# Fitting a helical minibinder to RsbS

The site on RsbS, the bacterial RsbT antagonist protein, posed a problem of covering nonpolar side chains without stranding the polar groups among them. Methionines, isoleucines, leucines and a phenylalanine lay across helix, strand and loop, interspersed with serines, an asparagine and aspartates.

Target sequence: MLIDISSLSMVDSFIGRMLANISSMSRILDAETVVVGMQPAVAITLVELGLEMKGVKTALNVDKGMELLAASINQQEPPL

Starting binder, 89 residues: SDALVDQFLEIINGGGPDDFYAHVERHIARIPDEQLRQLARLFFYAVRSHLKAIHNSRGKFSEDEKREIVEELVSLINEFAAYIEARLQ

Predicted starting complex, target first:
């Protein structure tokens, strides 16, 4: 899943928590998530809020995010 | 009342009506603030992507596990709707 947040110039604590919850759901579903277009001010705010998006990669733009997503995809079925 | 959980469960099991997504998109398009409208589109894209991932899981999840994931999605939607209402002044 590729999430483009380039239109977000700032985030409050609610939006930061929402992004963290979305990434947690992606991990449960074994879905790879790449966030693109994160402005520096948004990244700083997420760190200051103590929000971790475990299993989420970041990239500069959609093209780079698509490269990360393609490289990270393993067609592995889970064990029985 | 709001049977959103049941509607999402129908969607992930392949039985839900496709016009539900179009209905939500029309409501999003009516949000007057451009920043909030783009945020709502981003959030709804994430919701649809998660519903599709559950649908494609091919039995990875029990019906109880599917319900738990759907209930979390609905809780986030309700919180997001309240956030949007508060910011429309």
């Amino acid at each position: 899943m590729l999430i483009d947040i380039s239109s977000l110039s700032m985030v409050d604590s609610f939006i930061g928590r929402m992004l963290a919850n979305i990434s947690s759901m992606s991990r449960i579903l074994d879905a790879e998530t790449v966030v693109v277009g994160m402005q520096p001010a948004v990244a700083i705010t997420l760190v200051e809020l103590g929000l971790e998006m475990k299993g989420v990669k970041t990239a500069l733009n959609v093209d780079k995010g698509m490269e990360l997503l393609a490289a990270s995809i393993n067609q592995q079925e889970p064990p029985l | 009342s709001d049977a959103l959980v049941d509607q999402f469960l129908e969607i992930i099991n392949g039985g839900g009506p496709d016009d539900f997504y179009a209905h939500v998109e029309r409501h999003i398009a009516r949000i007057p603030d451009e920043q909030l409208r783009q945020l709502a589109r981003l959030f709804f894209y994430a919701v649809r992507s998660h519903l599709k991932a559950i649908h494609n899981s091919r039995g990875k999840f029990s019906e109880d596990e599917k319900r738990e994931i759907v209930e979390e999605l609905v809780s986030l939607i309700n919180e997001f709707a309240a956030y949007i209402e508060a910011r429309l002044q």

All structures and outcomes were computed, with effects on binding inferred from modelled complexes rather than measured. The binder met the target mainly through its helices 3 and 4. Every replacement was made in the binder and compared with the parent sequence, meaning the best design up to that point.

## Helices 3 and 4 along the site

In trial 1, L76M gave a predicted gain in affinity. This helix 4 position lay against the target's Asn21 as both leucine and methionine. The new contacts arose on binder helix 3: Leu42 reached target Ile5, His50 met target Ile22, and Tyr45 hydrogen-bonded to the backbone of target Leu2. The flexible methionine may have let the helices settle more closely, and it entered the parent sequence.

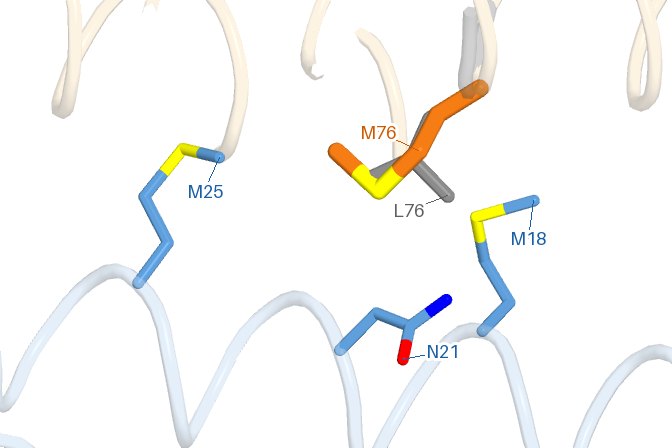
L76M near target Met18, Asn21 and Met25, with the old side chain in gray, the new one in orange and target residues in blue. Throughout, dashed lines are the polar contacts of just the one model drawn; the text counts only contacts that most of the models share.

Trial 2, Q38F on helix 3, left predicted affinity essentially unchanged. Glutamine had only grazed target Ser7, whereas phenylalanine covered Ile5, Ser7 and Leu8, and binder Gln35 gained a hydrogen bond to the Ser7 backbone. The extra contact brought no evident benefit, so Gln38 stayed.

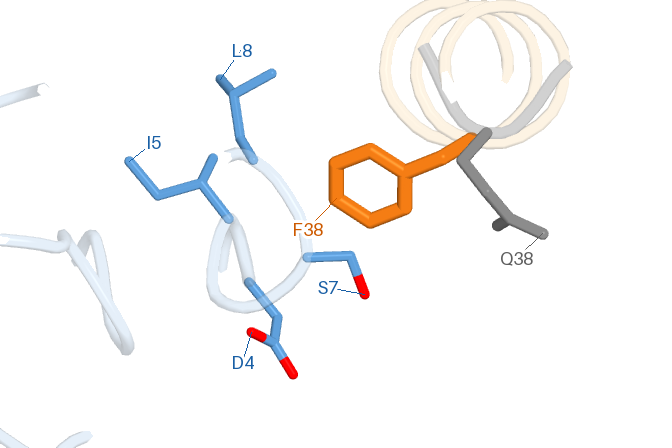
Q38F beside target Asp4, Ile5, Ser7 and Leu8.

Y45W, in trial 3, produced a predicted loss. On helix 3, tyrosine had rested on target Met1 and bonded to the Leu2 backbone. Tryptophan spread over Met1, Leu2 and Ile3 without that bond, while binder Phe80 lost target Met18. The larger ring may have shifted the fit, and it was discarded.

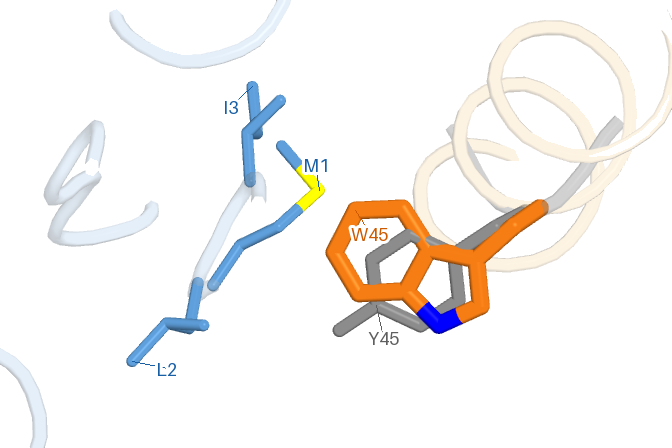
Y45W with target Met1, Leu2 and Ile3.

Predicted affinity fell sharply with Y83I in trial 4. This helix 4 tyrosine had hydrogen-bonded to target Asp12 while lying against Asp12, Phe14 and Ile15. Isoleucine offered neither a hydroxyl nor a flat ring, and the variant could not be placed reliably on the target.

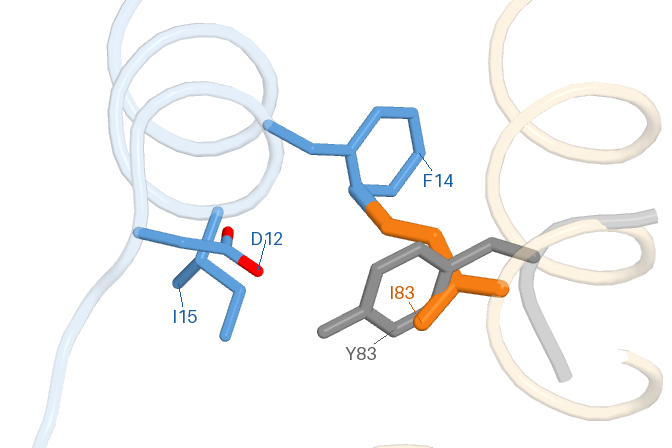
Y83I near target Asp12, Phe14 and Ile15.

## The middle of helix 3 and its neighbors

Trial 5 combined F43E, A46F and S49Q, for a predicted loss. The original helix 3 residues had touched target Met18, Ile22 and Met1, respectively, but the new binding mode was uncertain. A charge beside Met18 or crowding at Ile22 could have been responsible, though the effects could not be separated.

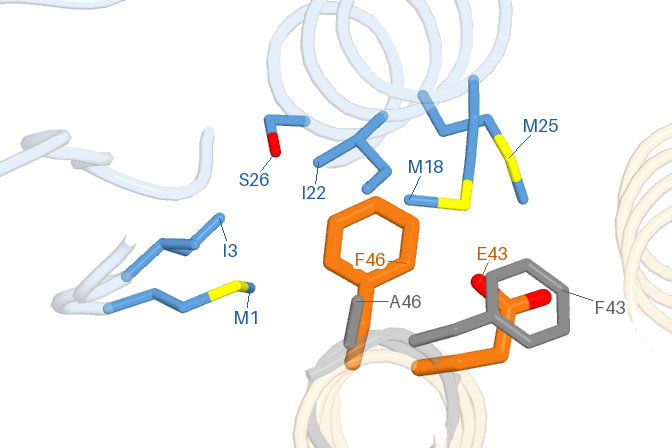
A46F and F43E among target Met1, Ile3, Met18, Ile22, Met25 and Ser26.

L42A, Y45W and S49Q together decreased predicted affinity in trial 6, again without a dependable model of the complex. Alanine removed most of a side chain that had covered target Ile3 and Ile5, while the other replacements altered residues facing Met1. Since Y45W had been unfavorable alone, the loss could not be pinned on the alanine.

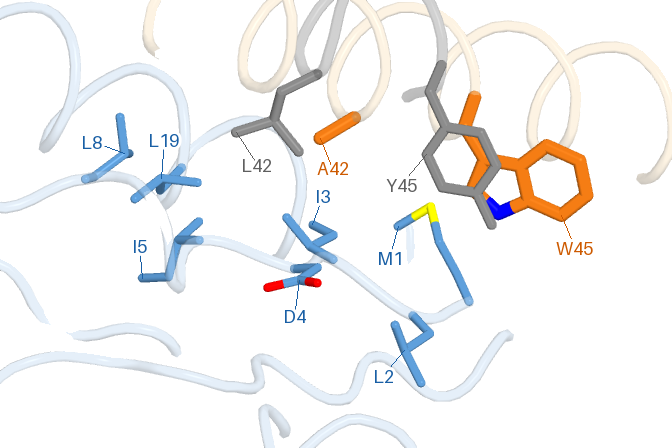
L42A and Y45W with target Met1 through Ile5, Leu8 and Leu19.

In trial 7, L73W made no appreciable difference to predicted affinity. Leucine and tryptophan both leaned on target Met25 from helix 4, and the added bulk found no new partner. Leu73 was retained.

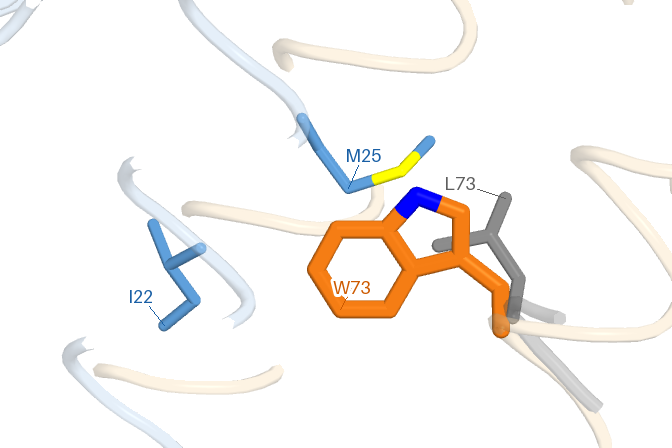
L73W beside target Ile22 and Met25.

A large predicted loss followed Y83L in trial 8. Like isoleucine, leucine could not reproduce the tyrosine's bond to target Asp12 or its aromatic contact with Phe14, and no trustworthy arrangement emerged. Nonpolar character alone appeared insufficient here.

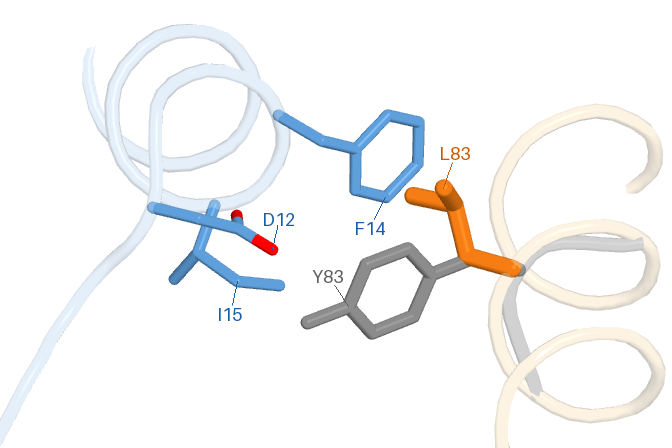
Y83L near target Asp12, Phe14 and Ile15, with the variant laid onto the earlier design's pose.

Trial 9 brought together Y45L, F61Y and E72F, with predicted affinity holding level. Leu45 only brushed target Met1 and lacked the bond to Leu2. Tyr61, in the loop after helix 3, kept the contact with target Leu29, and Phe72 on helix 4 added target Asn21 to its Met25 contact. Opposing effects may have cancelled, and none was adopted.

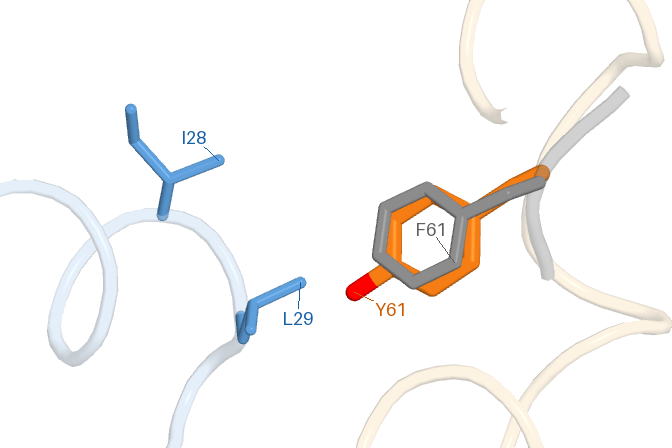
F61Y next to target Ile28 and Leu29.

L42V, H50L and L73E were jointly neutral for predicted affinity in trial 10. Val42 scarcely reached the target's strand, and binder Tyr45 lost its backbone bond. On helix 3, His50 had touched target Met1, Ile22, Met25 and Leu29 and hydrogen-bonded to Ser26, whereas Leu50 simply lay against Met25 and Ser26. Glu73 still met Met25. Binder Met76 extended to Ile22 and Met25, perhaps compensating, but the parent sequence stood.

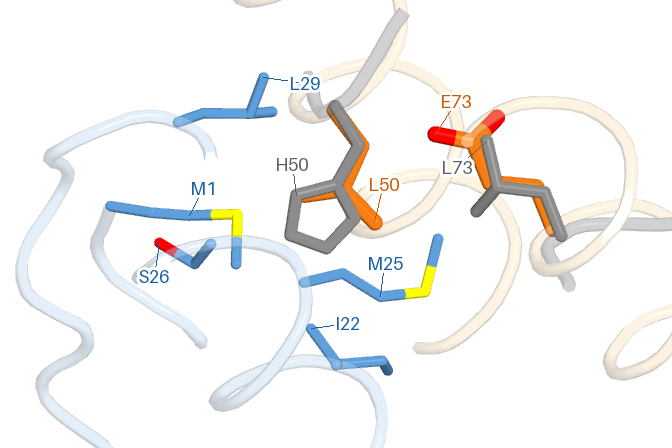
H50L and L73E with target Met1, Ile22, Met25, Ser26 and Leu29.

## The length of helix 3 and the face of helix 4

Trial 11 combined Q35F, L42I and S57R on helix 3, and predicted affinity increased. Gln35 had hardly touched target Ser9, while Phe35 covered the nonpolar Leu8, Met10 and Ile15. Position 42 moved from target Ile3 and Ile5 to Ile5 and Leu8. Where Ser57 had lacked a steady partner, the longer arginine lay against target Leu29 and hydrogen-bonded to its backbone.

Binder Met76 also gained target Met25, while Tyr45 lost its bond to Leu2, so losing that bond was unlikely to explain trial 3 by itself. All three replacements were carried forward, with their individual contributions unresolved.

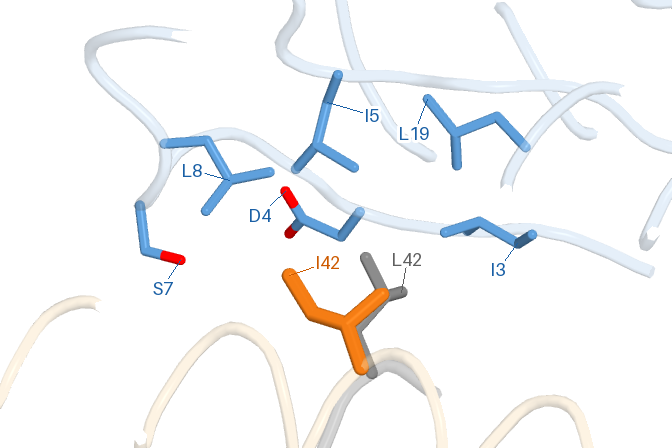
L42I among target Ile3, Asp4, Ile5, Ser7, Leu8 and Leu19.

With Y83R in trial 12, predicted affinity decreased steeply. Arginine could in principle have paired with target Asp12, but no reliable complex was obtained. Together with the aliphatic variants, this suggested that the site suited a rigid ring against Phe14 that also held a hydrogen-bond donor toward Asp12.

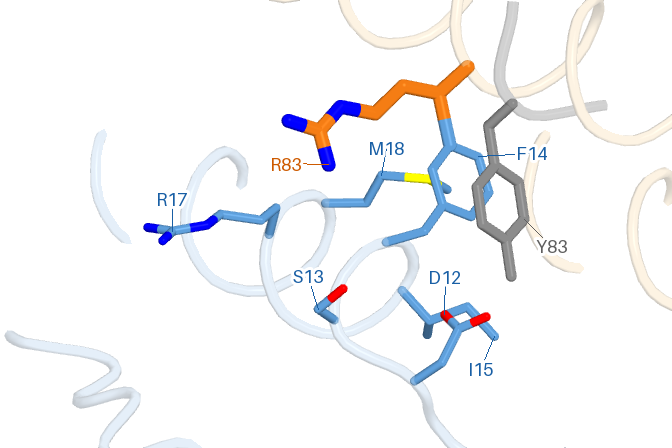
Y83R near target Asp12, Ser13, Phe14, Ile15, Arg17 and Met18.

Trial 13, L73K, yielded neither a predicted gain nor a loss. Lysine only skimmed target Met25, binder Met76 lost that residue, and His50 lost a bond to the target's Ser26 backbone. New contacts from binder Leu39 to target Met18 and from Ile69 to Met25 may have offset this. Leucine remained.

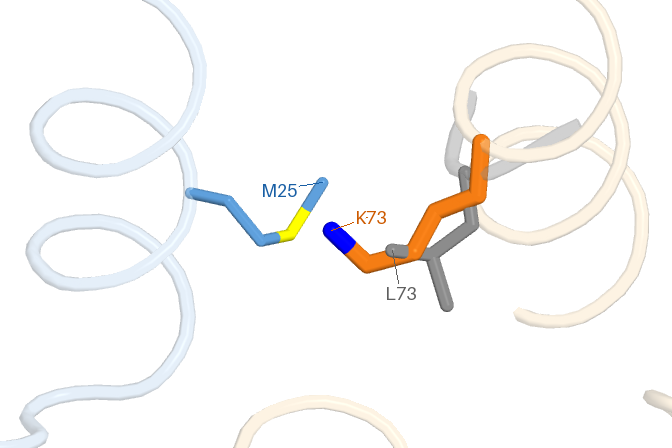
L73K beside target Met25.

S49W, in trial 14, delivered a large predicted gain. Serine had touched only target Met1, whereas tryptophan spanned Met1, Ser26 and Ala31 from the middle of helix 3. Neighboring His50 gave up a hydrogen bond to Ser26 and its Leu29 contact, and packed against Ser26 instead. The broad indole probably buried surface that serine had left open, and Trp49 joined the parent sequence.

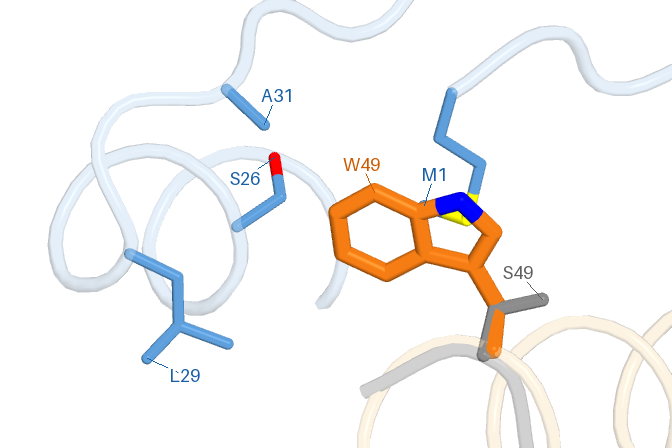
S49W with target Met1, Ser26, Leu29 and Ala31.

The reversion F35Q left predicted affinity about where it was in trial 15. In place of the ring's contacts with target Leu8, Met10 and Ile15, glutamine hydrogen-bonded to Ser9 and to the backbones of Ser7 and Ser9. This loop seemed to accept either chemistry, which cast doubt on Phe35 as the source of the gain in trial 11. Phenylalanine stayed nonetheless.

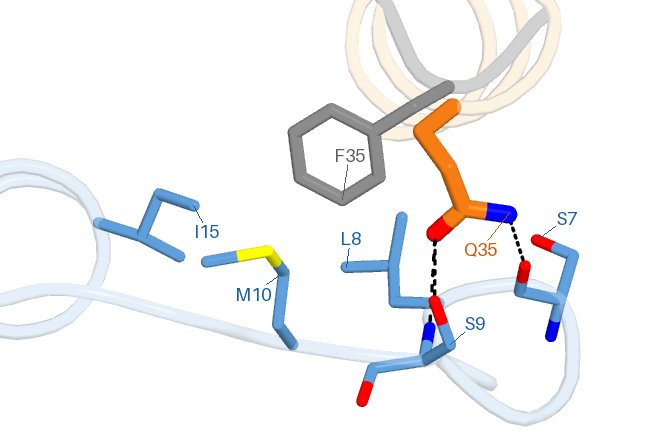
F35Q near target Ser7, Leu8, Ser9, Met10 and Ile15.

## Around the target's Ile22 to Leu29

In trial 16, A46I had no clear effect on predicted affinity. Isoleucine added target Met1 and Ile3 to alanine's Ile22 contact. However, binder Phe35 lost Ile15, Tyr45 lost Met1, and His50 lost its bond to the Ile22 backbone. The bulk apparently redistributed contacts, and Ala46 was kept.

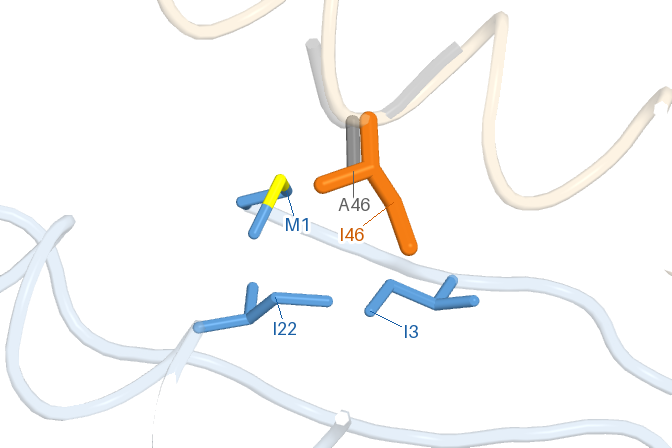
A46I among target Met1, Ile3 and Ile22.

Predicted affinity was similarly steady with F61T in trial 17. The smaller loop residue still touched target Leu29, binder Arg57 formed a salt bridge with target Asp30, and binder Glu65 and Ile69 reached target Ile28. Against this, Phe35 lost Ile15, Phe80 lost Met18, and His50 lost its Ile22 backbone bond. The ring seemed dispensable, but the parent sequence was unchanged.

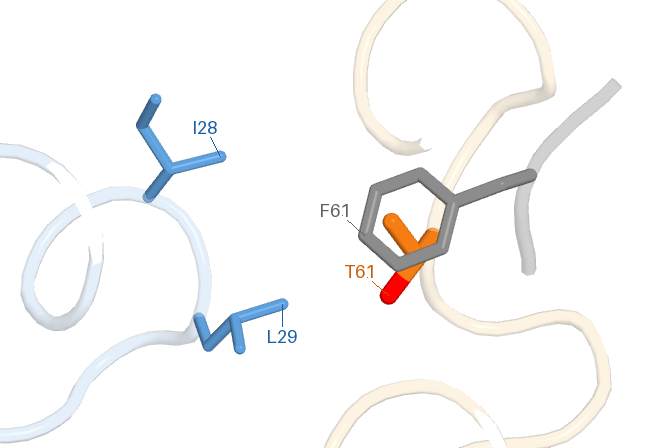
F61T beside target Ile28 and Leu29.

Trial 18 combined F35V, A46L and W49T, resulting in a large predicted loss and no credible placement on the target. Removing the tryptophan that had spanned target Met1, Ser26 and Ala31 was a plausible cause. Shrinking position 35 near target Leu8 or enlarging position 46 against Ile22 could also have contributed.

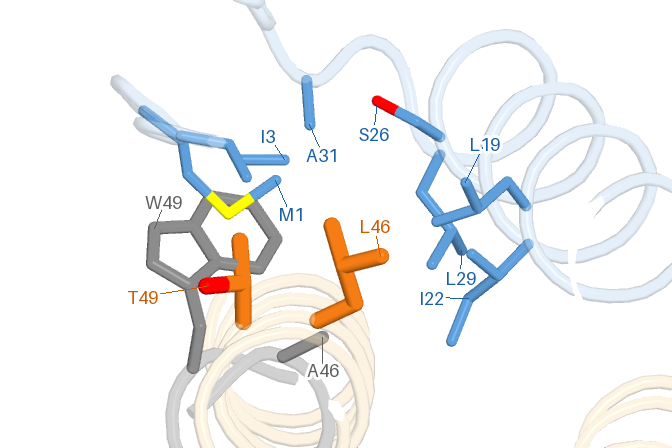
W49T and A46L with target Met1, Ile3, Leu19, Ile22, Ser26, Leu29 and Ala31.

L73D decreased predicted affinity in trial 19 and was not kept. Aspartate made only marginal contact with target Met25. Binder His50 lost target Met1 and its backbone bonds to Ile22 and Ser26, gaining one to Met25. Since lysine had been tolerated, as had glutamate in combination, charge alone was an unlikely cause. Aspartate's short reach and poor helix propensity may have mattered more.

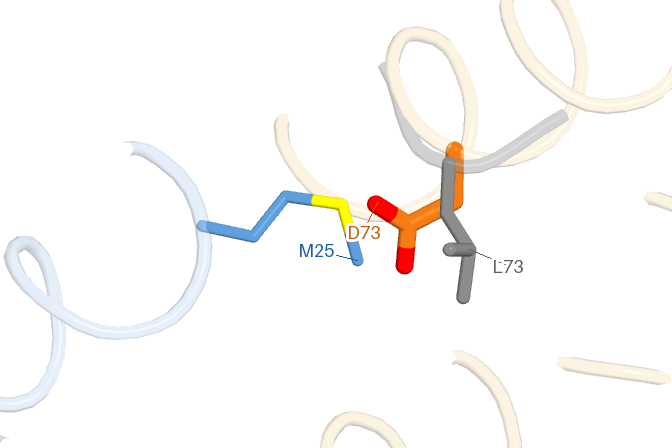
L73D next to target Met25.

## The assembled interface

The best design came from trial 14 and carried Q35F, L42I, S49W, S57R and L76M. Its interface was modelled with confidence, and its predicted gain over the start was large.

Final binder: SDALVDQFLEIINGGGPDDFYAHVERHIARIPDEFLRQLARIFFYAVRWHLKAIHNRRGKFSEDEKREIVEELVSMINEFAAYIEARLQ

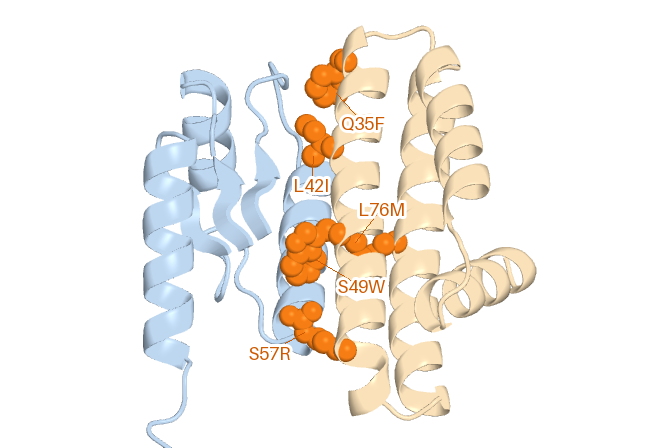
The whole final complex, with the target in pale blue, the binder in pale orange and side chains that differ from the start as orange spheres.

The predictions favored two aromatic anchors on the binder: Trp49 across target Met1, Ser26 and Ala31, and Tyr83 against Phe14 with a hydrogen bond to Asp12, which binder Arg87 also engaged through a salt bridge. Between them, they favored flexible Met76 over target Asn21, Ile22 and Met25. Binder Leu39, Phe43, Ala46 and Phe80 covered the nonpolar face formed by Phe14, Ile15, Met18 and Ile22, with His50 bonding to the helix backbone, although these were not all tested singly.

Ile42 near target Ile5 and Leu8 and Arg57 at the Leu29 backbone were favored only as part of a group. Binder positions 35, 38, 61 and 73 accepted both polar and nonpolar side chains, and extra bulk at 38, 46 or 73 brought no predicted benefit. The predictions argued against aliphatic residues or arginine at 83, tryptophan at 45 and aspartate at 73, and less directly against shrinking the side chain at 49.